Mutations in a minibinder against phosphoglycolate phosphatase

The starting design is an 84-residue minibinder that lays two helices against phosphoglycolate phosphatase from Alphaproteobacteria. No binding was measured, and all structures and outcomes here come from computational prediction.

Target: MRAILRAVLFDLDGTLIHSLPDLVAAVNRMLAAEGRPALESEAIKAMVGDGADALVSRAFAASGGLPGPEVGPYLDRFMADYEPRSAETTRPWPGVVETLEELRRRGLALAVCTNKPRAATHEVLGALGLAEYFHVVVASDDAPAIKPDPAHVRVILERLGVSADAAVMVGDSINDILSARRAGVRSVALSFGYAHGPVEALGADRVIHRFDQLPDALADLYP

Starting design: MKFKNLSKEEREKLKAILIIQMAYNAKEMAKLIDMIEEVKKKKDDDDDDDDDDDNEEEMQFLVRYLSALMFILPEQIKTWDQLQ

This is the structural model for those sequences.
């Protein structure tokens, strides 16, 4: 018997929202506070996706090394600066809101599956009016390990009471595709996110080039 | 090729974009190599043969994706040469 689609899981940065400009600004404010030159947006783009501590560590590594013995104080300052400003220029990608409304109308459970820290995740979802769409939000602090470990996906499936074959992961990076694969969940990749290689090489079950194509891609996966 | 009508400034911008693309592909390949090494450790530590099929499928997935990224390099080199 074929499974019926019941849930759609979404990455946040690069998938639901175009957050890079606010992340770039926050990284460069952090570097400026340590007397360091700004990094280019494309360089910072490559640092996003593996958690906030990786972003901070990579930014300092690219700019003369960590200024002190531990990353923790710099991460704390970065997050305190970024969180209240996380929605200044950040906006949903075109078609996101309309698509989330359509998926909800179809009775699908919707979830966020992100390596972004909990506080920043809820701040940006709240500020953009997106929080109401999601039955479950799993941020970096909410599971034992971040993507590409399957833990985030498995926590979401458990909380929703949904089997892996009845869910789809939507994302823009290998972290999303591999975490889904490891959890037995099908995937849709976005060509307009933050991955730099060809999106077709990510090995997702489907590729879309506009967010409003998602409902048709889901119908193709669950005919 | 398609670059003969470009100004020097336009050529330099395209070269800079290409360097950025190559750097990002290299970082993605490095992440994949780390993941492949992790799968190898799981296979070496696994006393139960039932897990070998799952590890083999993931290894094939990772190797295929790594190979796809590596296959981009000759086209990037060709593009670089044409921008000279």
């Amino acid at each position: 018997m074929r499974a019926i689609l019941r849930a759609v899981l979404f990455d946040l940065d690069g998938t639901l929202i175009h957050s890079l400009p606010d992340l770039v600004a926050a990284v460069n404010r952090m570097l400026a506070a340590e007397g360091r030159p700004a990094l280019e947006s494309e360089a910072i783009k490559a640092m996003v996706g593996d958690g906030a501590d990786a972003l901070v560590s990579r930014a300092f590594a690219a700019s003369g090394g960590l200024p002190g013995p531990e990353v923790g104080p710099y991460l704390d300052r970065f997050m305190a600066d970024y969180e209240p400003r996380s929605a200044e220029t950040t906006r949903p990608w075109p078609g996101v809101v309309e698509t989330l409304e359509e998926l909800r109308r179809r009775g699908l459970a919707l979830a966020v599956c992100t390596n972004k820290p909990r506080a920043a995740t809820h701040e940006v979802l709240g500020a953009l009016g997106l929080a109401e769409y999601f039955h479950v939000v799993v941020a970096s602090d909410d599971a034992p390990a971040i993507k590409p470990d399957p833990a985030h996906v498995r926590v979401i499936l458990e909380r929703l009471g949904v089997s892996a074959d009845a869910a789809v992961m939507v994302g823009d990076s290998i972290n999303d595709i591999l975490s889904a694969r490891r959890a037995g969940v099908r995937s849709v990749a976005l060509s307009f996110g933050y991955a730099h290689g060809p999106v077709e090489a990510l090995g997702a079950d489907r590729v879309i080039h506009r967010f409003d194509q998602l409902p048709d891609a889901l119908a193709d996966l669950y005919p | 090729m398609k670059f003969k009508n470009l100004s020097k400034e336009e050529r330099e911008k395209l070269k800079a974009i290409l360097i950025i693309q190559m750097a990002y592909n290299a970082k993605e390949m490095a992440k994949l190599i780390d993941m492949i090494e992790e799968v190898k450790k799981k296979k070496d530590d696994d006393d139960d043969d039932d897990d070998d099929d799952d590890n083999e499928e993931e290894m094939q997935f990772l190797v295929r994706y790594l190979s796809a990224l590596m296959f981009i390099l000759p086209e990037q080199i060709k593009t670089w040469d044409q921008l000279q």

On the binder's first helix, Tyr24 rests on target Ala46, Lys31 forms a salt bridge with target Asp50, and Met35 meets target Leu178. On the second, Glu58 pairs with target Arg182, while Phe61, Tyr65 and Ile72 cover a largely nonpolar target surface including Ile174, Leu178, Pro198 and Leu202. Each step mutates the current lead, the best binder so far.

The first step is Met35Trp + Ile72Gln, at residues touching target Leu178 and Pro198, respectively. The predicted effect is favorable for binding, and both are kept. Trp35 reaches target Pro148 as well as Leu178, while Gln72 stays against Pro198. The broad indole ring probably covers more nonpolar surface, though its contribution is not isolated.

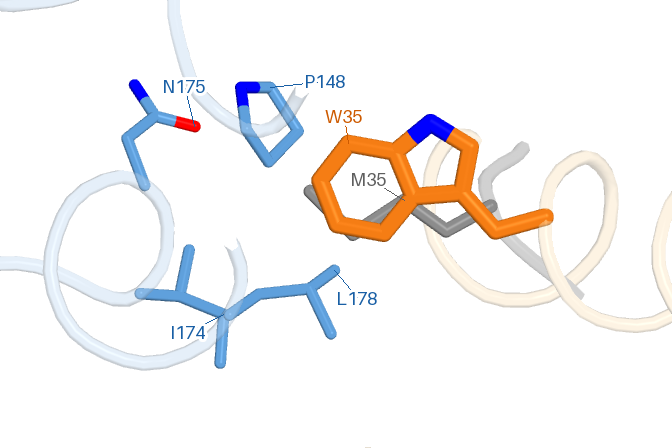
Met35Trp near target Pro148, Ile174 and Leu178, with the old side chain gray, the new one orange and target residues blue. Each close-up shows one of several predicted models, with close polar atoms joined by dashes; the description keeps to bonds found in a majority of the models.

Next comes Tyr24His + Lys27Glu + Glu57Asp + Pro74Ala. Tyr24 lies on target Ala46, Glu57 grazes target Arg181, and the others have no stable contact. The binder is now predicted to bind more readily, and this variant becomes the current lead. His24 keeps Ala46, adds target Met47 and hydrogen-bonds to the backbone of target Ala43. Glu27 forms a salt bridge with target Arg58. These polar pairings plausibly outweigh the loss of Gln72's contact with target Pro198.

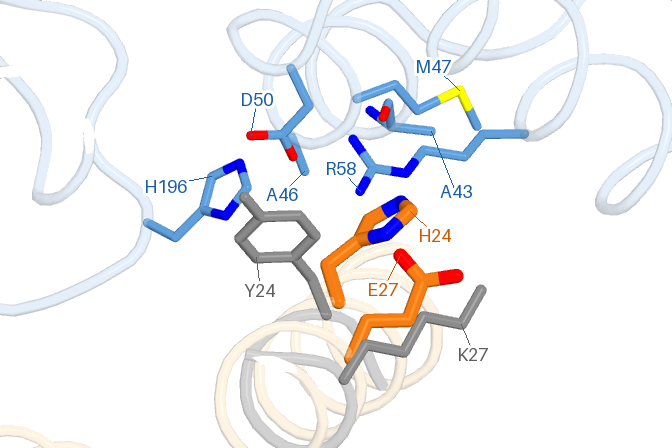
Tyr24His + Lys27Glu near target Ala43, Ala46, Met47 and Arg58.

Lys4Asp + Val39Ala + Asp46Ser changes residues with no lasting target contact. With it applied, binding is expected to be enhanced, and all three carry forward. The new residues also stay clear of the target, so contacts do not explain the gain.

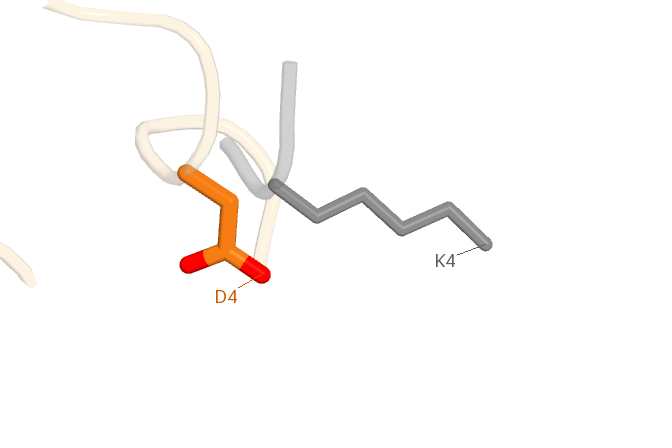
Lys4Asp, with no target residue close enough to draw.

In Gln21Ile + Ala30Asn, the glutamine brushes target Glu42 and Ala46, and the alanine has no steady partner. After this change, the modelled binder holds on far more loosely than the current lead, and the pair is dropped. No reliable placement emerges. Asparagine suits helices less well than alanine, but either mutation could be responsible.

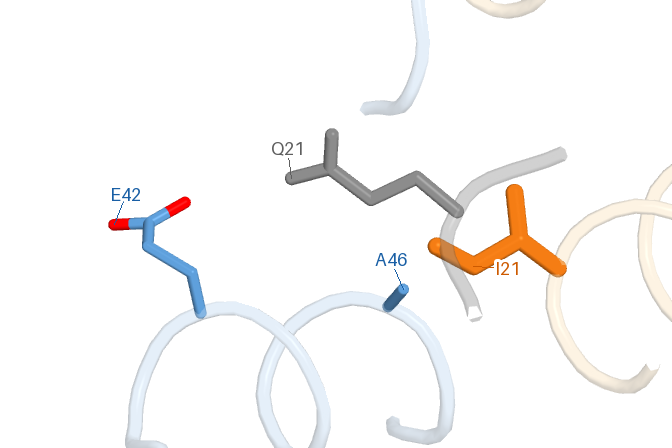
Gln21Ile near target Glu42 and Ala46.

The following step is Ile17Phe + Gln21Leu + Lys31Tyr + Glu58Ile. Ile17 touches target Glu40 and Glu42, Gln21 sits lightly on the target, and Lys31 and Glu58 pair with target Asp50 and Arg182. The computed effect is strongly unfavorable, and the current lead stands. The complex is too uncertain to show contacts. Removing the charges behind both salt bridges is a likely cause.

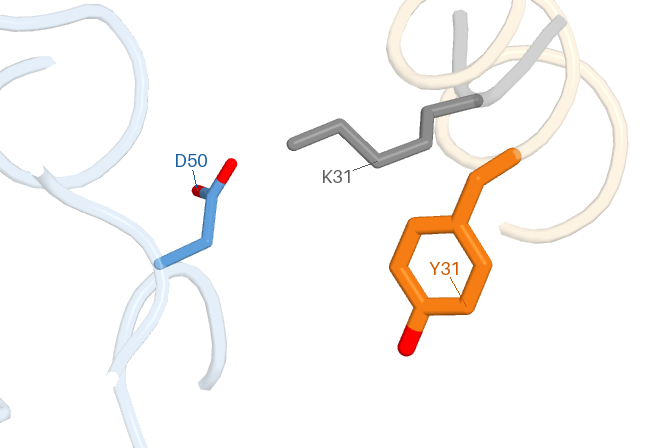
Lys31Tyr near target Asp50, with the variant laid onto the earlier design's pose.

In Arg11Lys + Gln21Ile + Gln84Ala, only Gln21 starts within reach of the target, skimming Glu42 and Ala46. The variant is predicted to bind far less readily and is discarded. Again it finds no dependable position. Suspicion falls on the recurring change at position 21, but that mutation has not been tested alone.

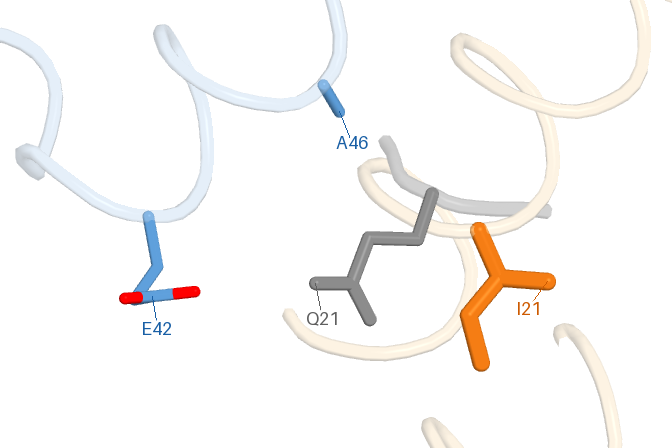
Gln21Ile near target Glu42 and Ala46, with the variant overlaid on the earlier design's pose.

Ala23Val + Lys78Ile alters one residue in each helix, neither engaging the target. With these applied, predicted binding is roughly maintained, and the current lead is unchanged. Neither replacement gains a contact, which probably explains the indifference.

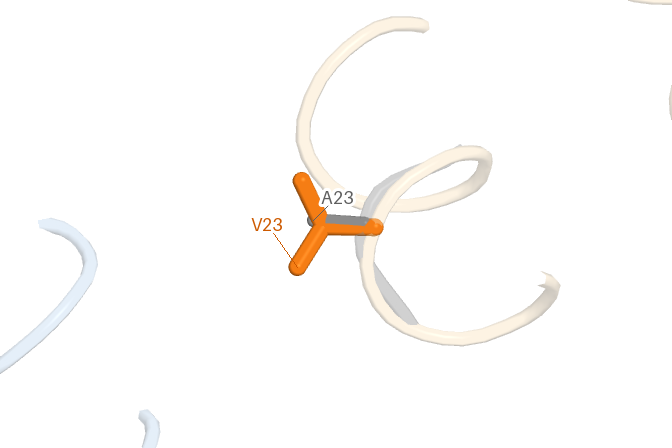
Ala23Val, with no target residue near enough to show.

Lys31Arg + Glu58Trp + Tyr65Val replaces the partners of target Asp50 and Arg182, along with the ring lying on target Ile174, Ala201 and Leu202. Afterward, the binder is expected to hold on much more loosely, and the set is rejected. Its position is unresolved. Arginine preserves the positive charge, so the lost acid at 58 and the smaller side chain at 65 are likelier causes.

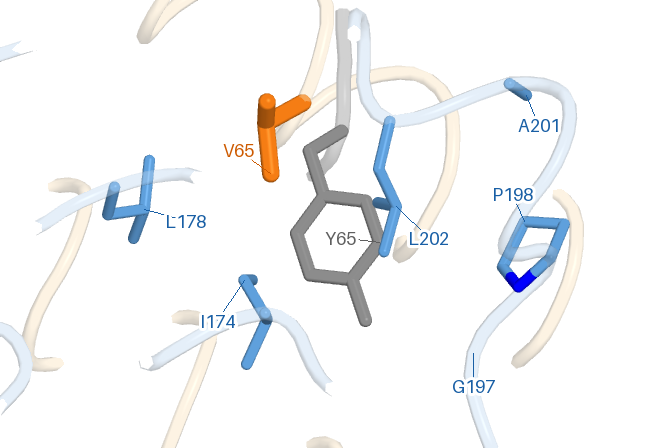
Tyr65Val near target Ile174, Pro198, Ala201 and Leu202.

In Glu27Gln + Glu28Tyr + Leu62Trp, Glu27 starts paired with target Arg58, Glu28 near the like-charged target Asp50, and Leu62 against target Leu178. The predicted effect is highly unfavorable, and nothing is retained. The model yields no trustworthy complex. Glutamine cannot form the salt bridge, and the two large rings may crowd the interface.

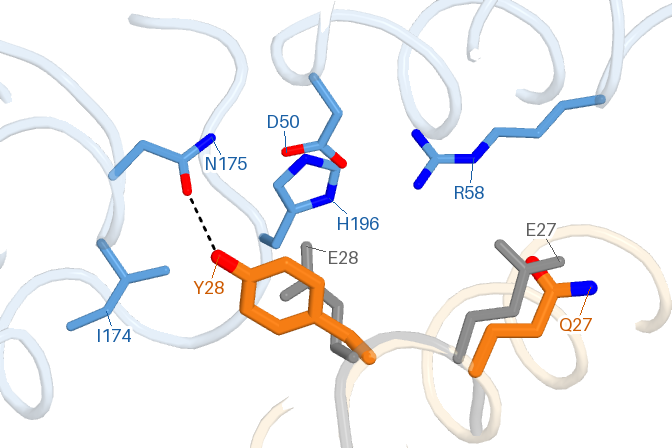
Glu28Tyr + Glu27Gln near target Asp50, Arg58 and His196.

Asn25Val + Lys43Ile + Phe61Ala changes two residues without steady contacts and a phenylalanine touching target Ile174, Ile177, Leu178, Arg181, Leu202 and Gly203. The modelled binder now binds more readily and becomes the current lead. Ala61 only grazes target Arg181, and Val25 brushes target His196. Binder Glu58 gains contact with Arg181, while binder Glu28 no longer sits near target Asp50. Removing the ring may let the helices settle better, although the three mutations are not separated.

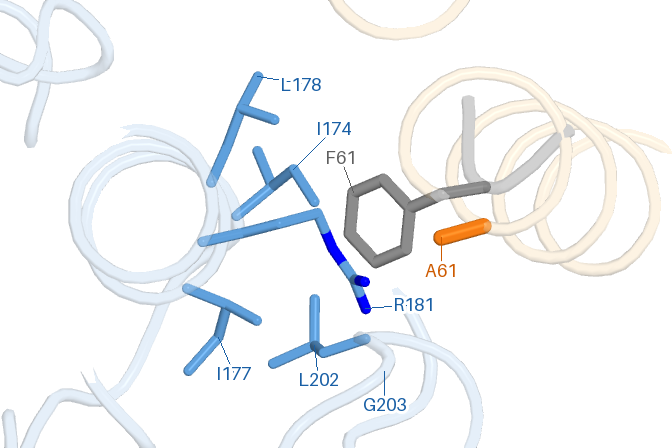
Phe61Ala near target Ile174, Ile177, Leu178, Arg181 and Leu202.

Next is Glu28Asn + Leu32Gly + Leu69Ile. Glu28 by now hydrogen-bonds to target His196, Leu32 lightly touches target Ile174, and Leu69 skims target Gly197 and Pro198. With these applied, computed binding is greatly reduced, and the variant is set aside. No convincing arrangement is found. The shorter asparagine may miss the histidine, and glycine may loosen the first helix.

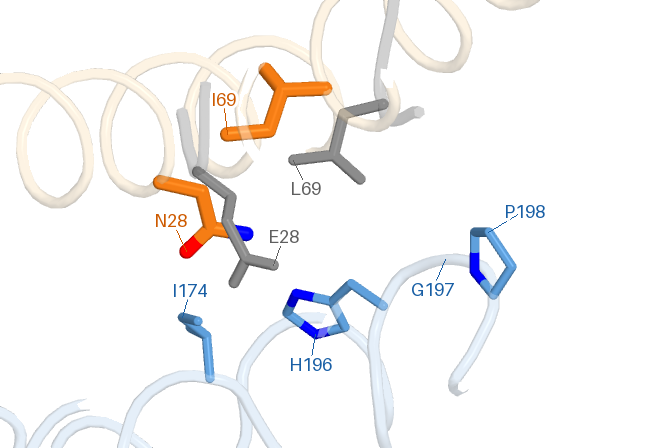
Glu28Asn + Leu69Ile near target Ile174, His196, Gly197 and Pro198.

In Ile17Thr + Leu73Tyr, the isoleucine lies against target Glu40 and Glu42, while the leucine has no regular contact. After the change, the binder is predicted to hold on more tightly, and both are adopted. Thr17 meets target Glu42 and Ala43, and Tyr73 stays off the interface. A small polar residue may suit this acidic edge better than isoleucine.

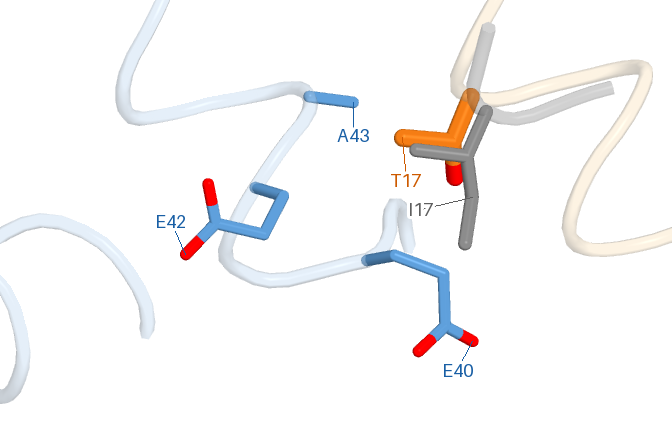
Ile17Thr near target Glu40, Glu42 and Ala43.

Leu32Val + Glu58Tyr + Ala68Phe + Leu69Glu replaces the partner of target Arg182, an alanine against target Pro198, and leucines grazing target Ile174 and Gly197. The modelled effect is strongly unfavorable, and the current lead stays. The binder cannot be placed with confidence. As in the other Glu58 variants, the lost salt bridge is a plausible cause, though Phe68 may also be too bulky.

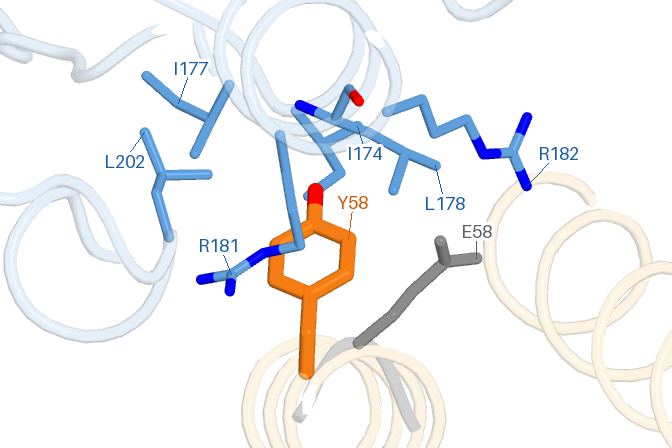
Glu58Tyr near target Leu178, Arg181 and Arg182, with the variant superimposed on the earlier design's pose.

In Gln21Ile + Gln82Leu, Gln21 still brushes target Glu42 and Ala46, and Gln82 has no steady partner. The binder is predicted to bind about as before, and the pair is not kept. Ile21 rests on target Glu42, while binder Lys13 and Leu69 gain contacts with target Glu40 and His196. Isoleucine is therefore tolerated here, suggesting that its earlier losses depended on the accompanying mutations or the older lead.

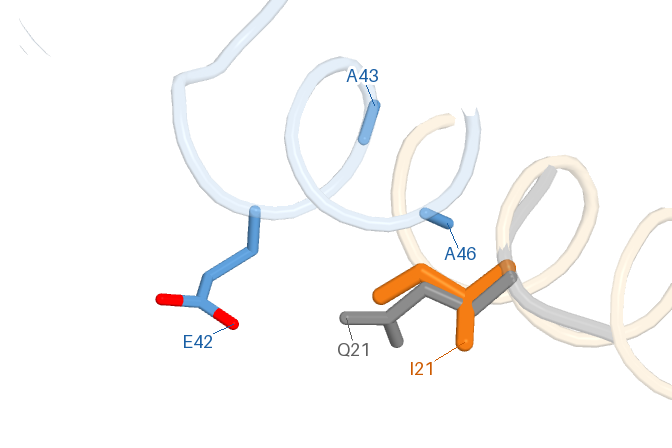
Gln21Ile near target Glu42, Ala43 and Ala46.

Ile33Val + Asp49Gly + Asn55Leu involves no residue in steady contact with the target. With it applied, binding is expected to be about the same, and the current lead remains. The replacements also make no lasting contacts, consistent with the lack of effect.

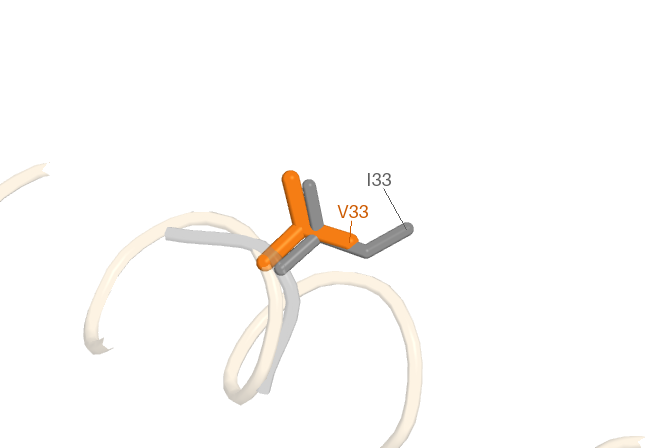
Ile33Val, with no target residue close enough to appear.

The best design is the one reached with Ile17Thr + Leu73Tyr. It also carries Lys4Asp, Tyr24His, Asn25Val, Lys27Glu, Met35Trp, Val39Ala, Lys43Ile, Asp46Ser, Glu57Asp, Phe61Ala, Ile72Gln and Pro74Ala. It is predicted to bind far better than the start, through a confidently modelled interface.

Final design: MKFDNLSKEEREKLKATLIIQMAHVAEEMAKLIDWIEEAKKKIDDSDDDDDDDDNEDEMQALVRYLSALMFQYAEQIKTWDQLQ

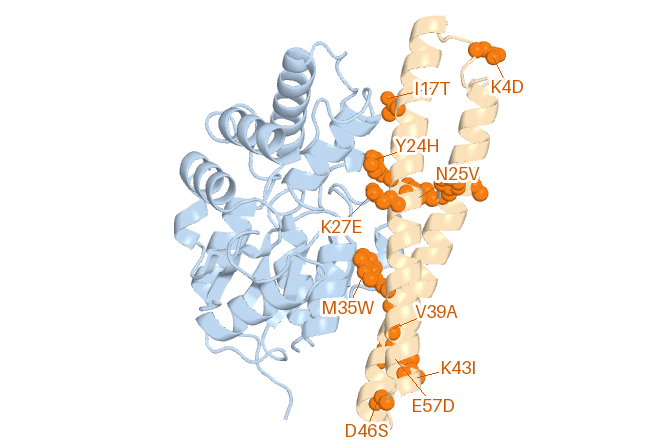
The final complex, with the target pale blue, the binder pale orange and side chains that differ from the start as orange spheres.

The predictions favor complementary charges around a nonpolar patch. Binder Lys13 and Lys31 pair with target Glu40 and Asp50, and binder Glu27 and Glu58 with target Arg58 and Arg182. Large aromatics at 35 and 65, with Leu62 and a small Ala68, cover target Pro148, Ile174, Leu178, Pro198 and Leu202. Thr17, Ile20 and His24 suit the target helix bearing Ala43 and Ala46. Polar Glu28 and Gln72 hydrogen-bond to target His196, the latter through its backbone, and position 61 needs no ring.

The predictions argue against removing the acids at 27, 28 and 58, shrinking Tyr65, replacing Leu32, or adding bulk at 62 or 68. Each of these was tested only alongside other mutations, so the warnings apply most firmly to those combinations.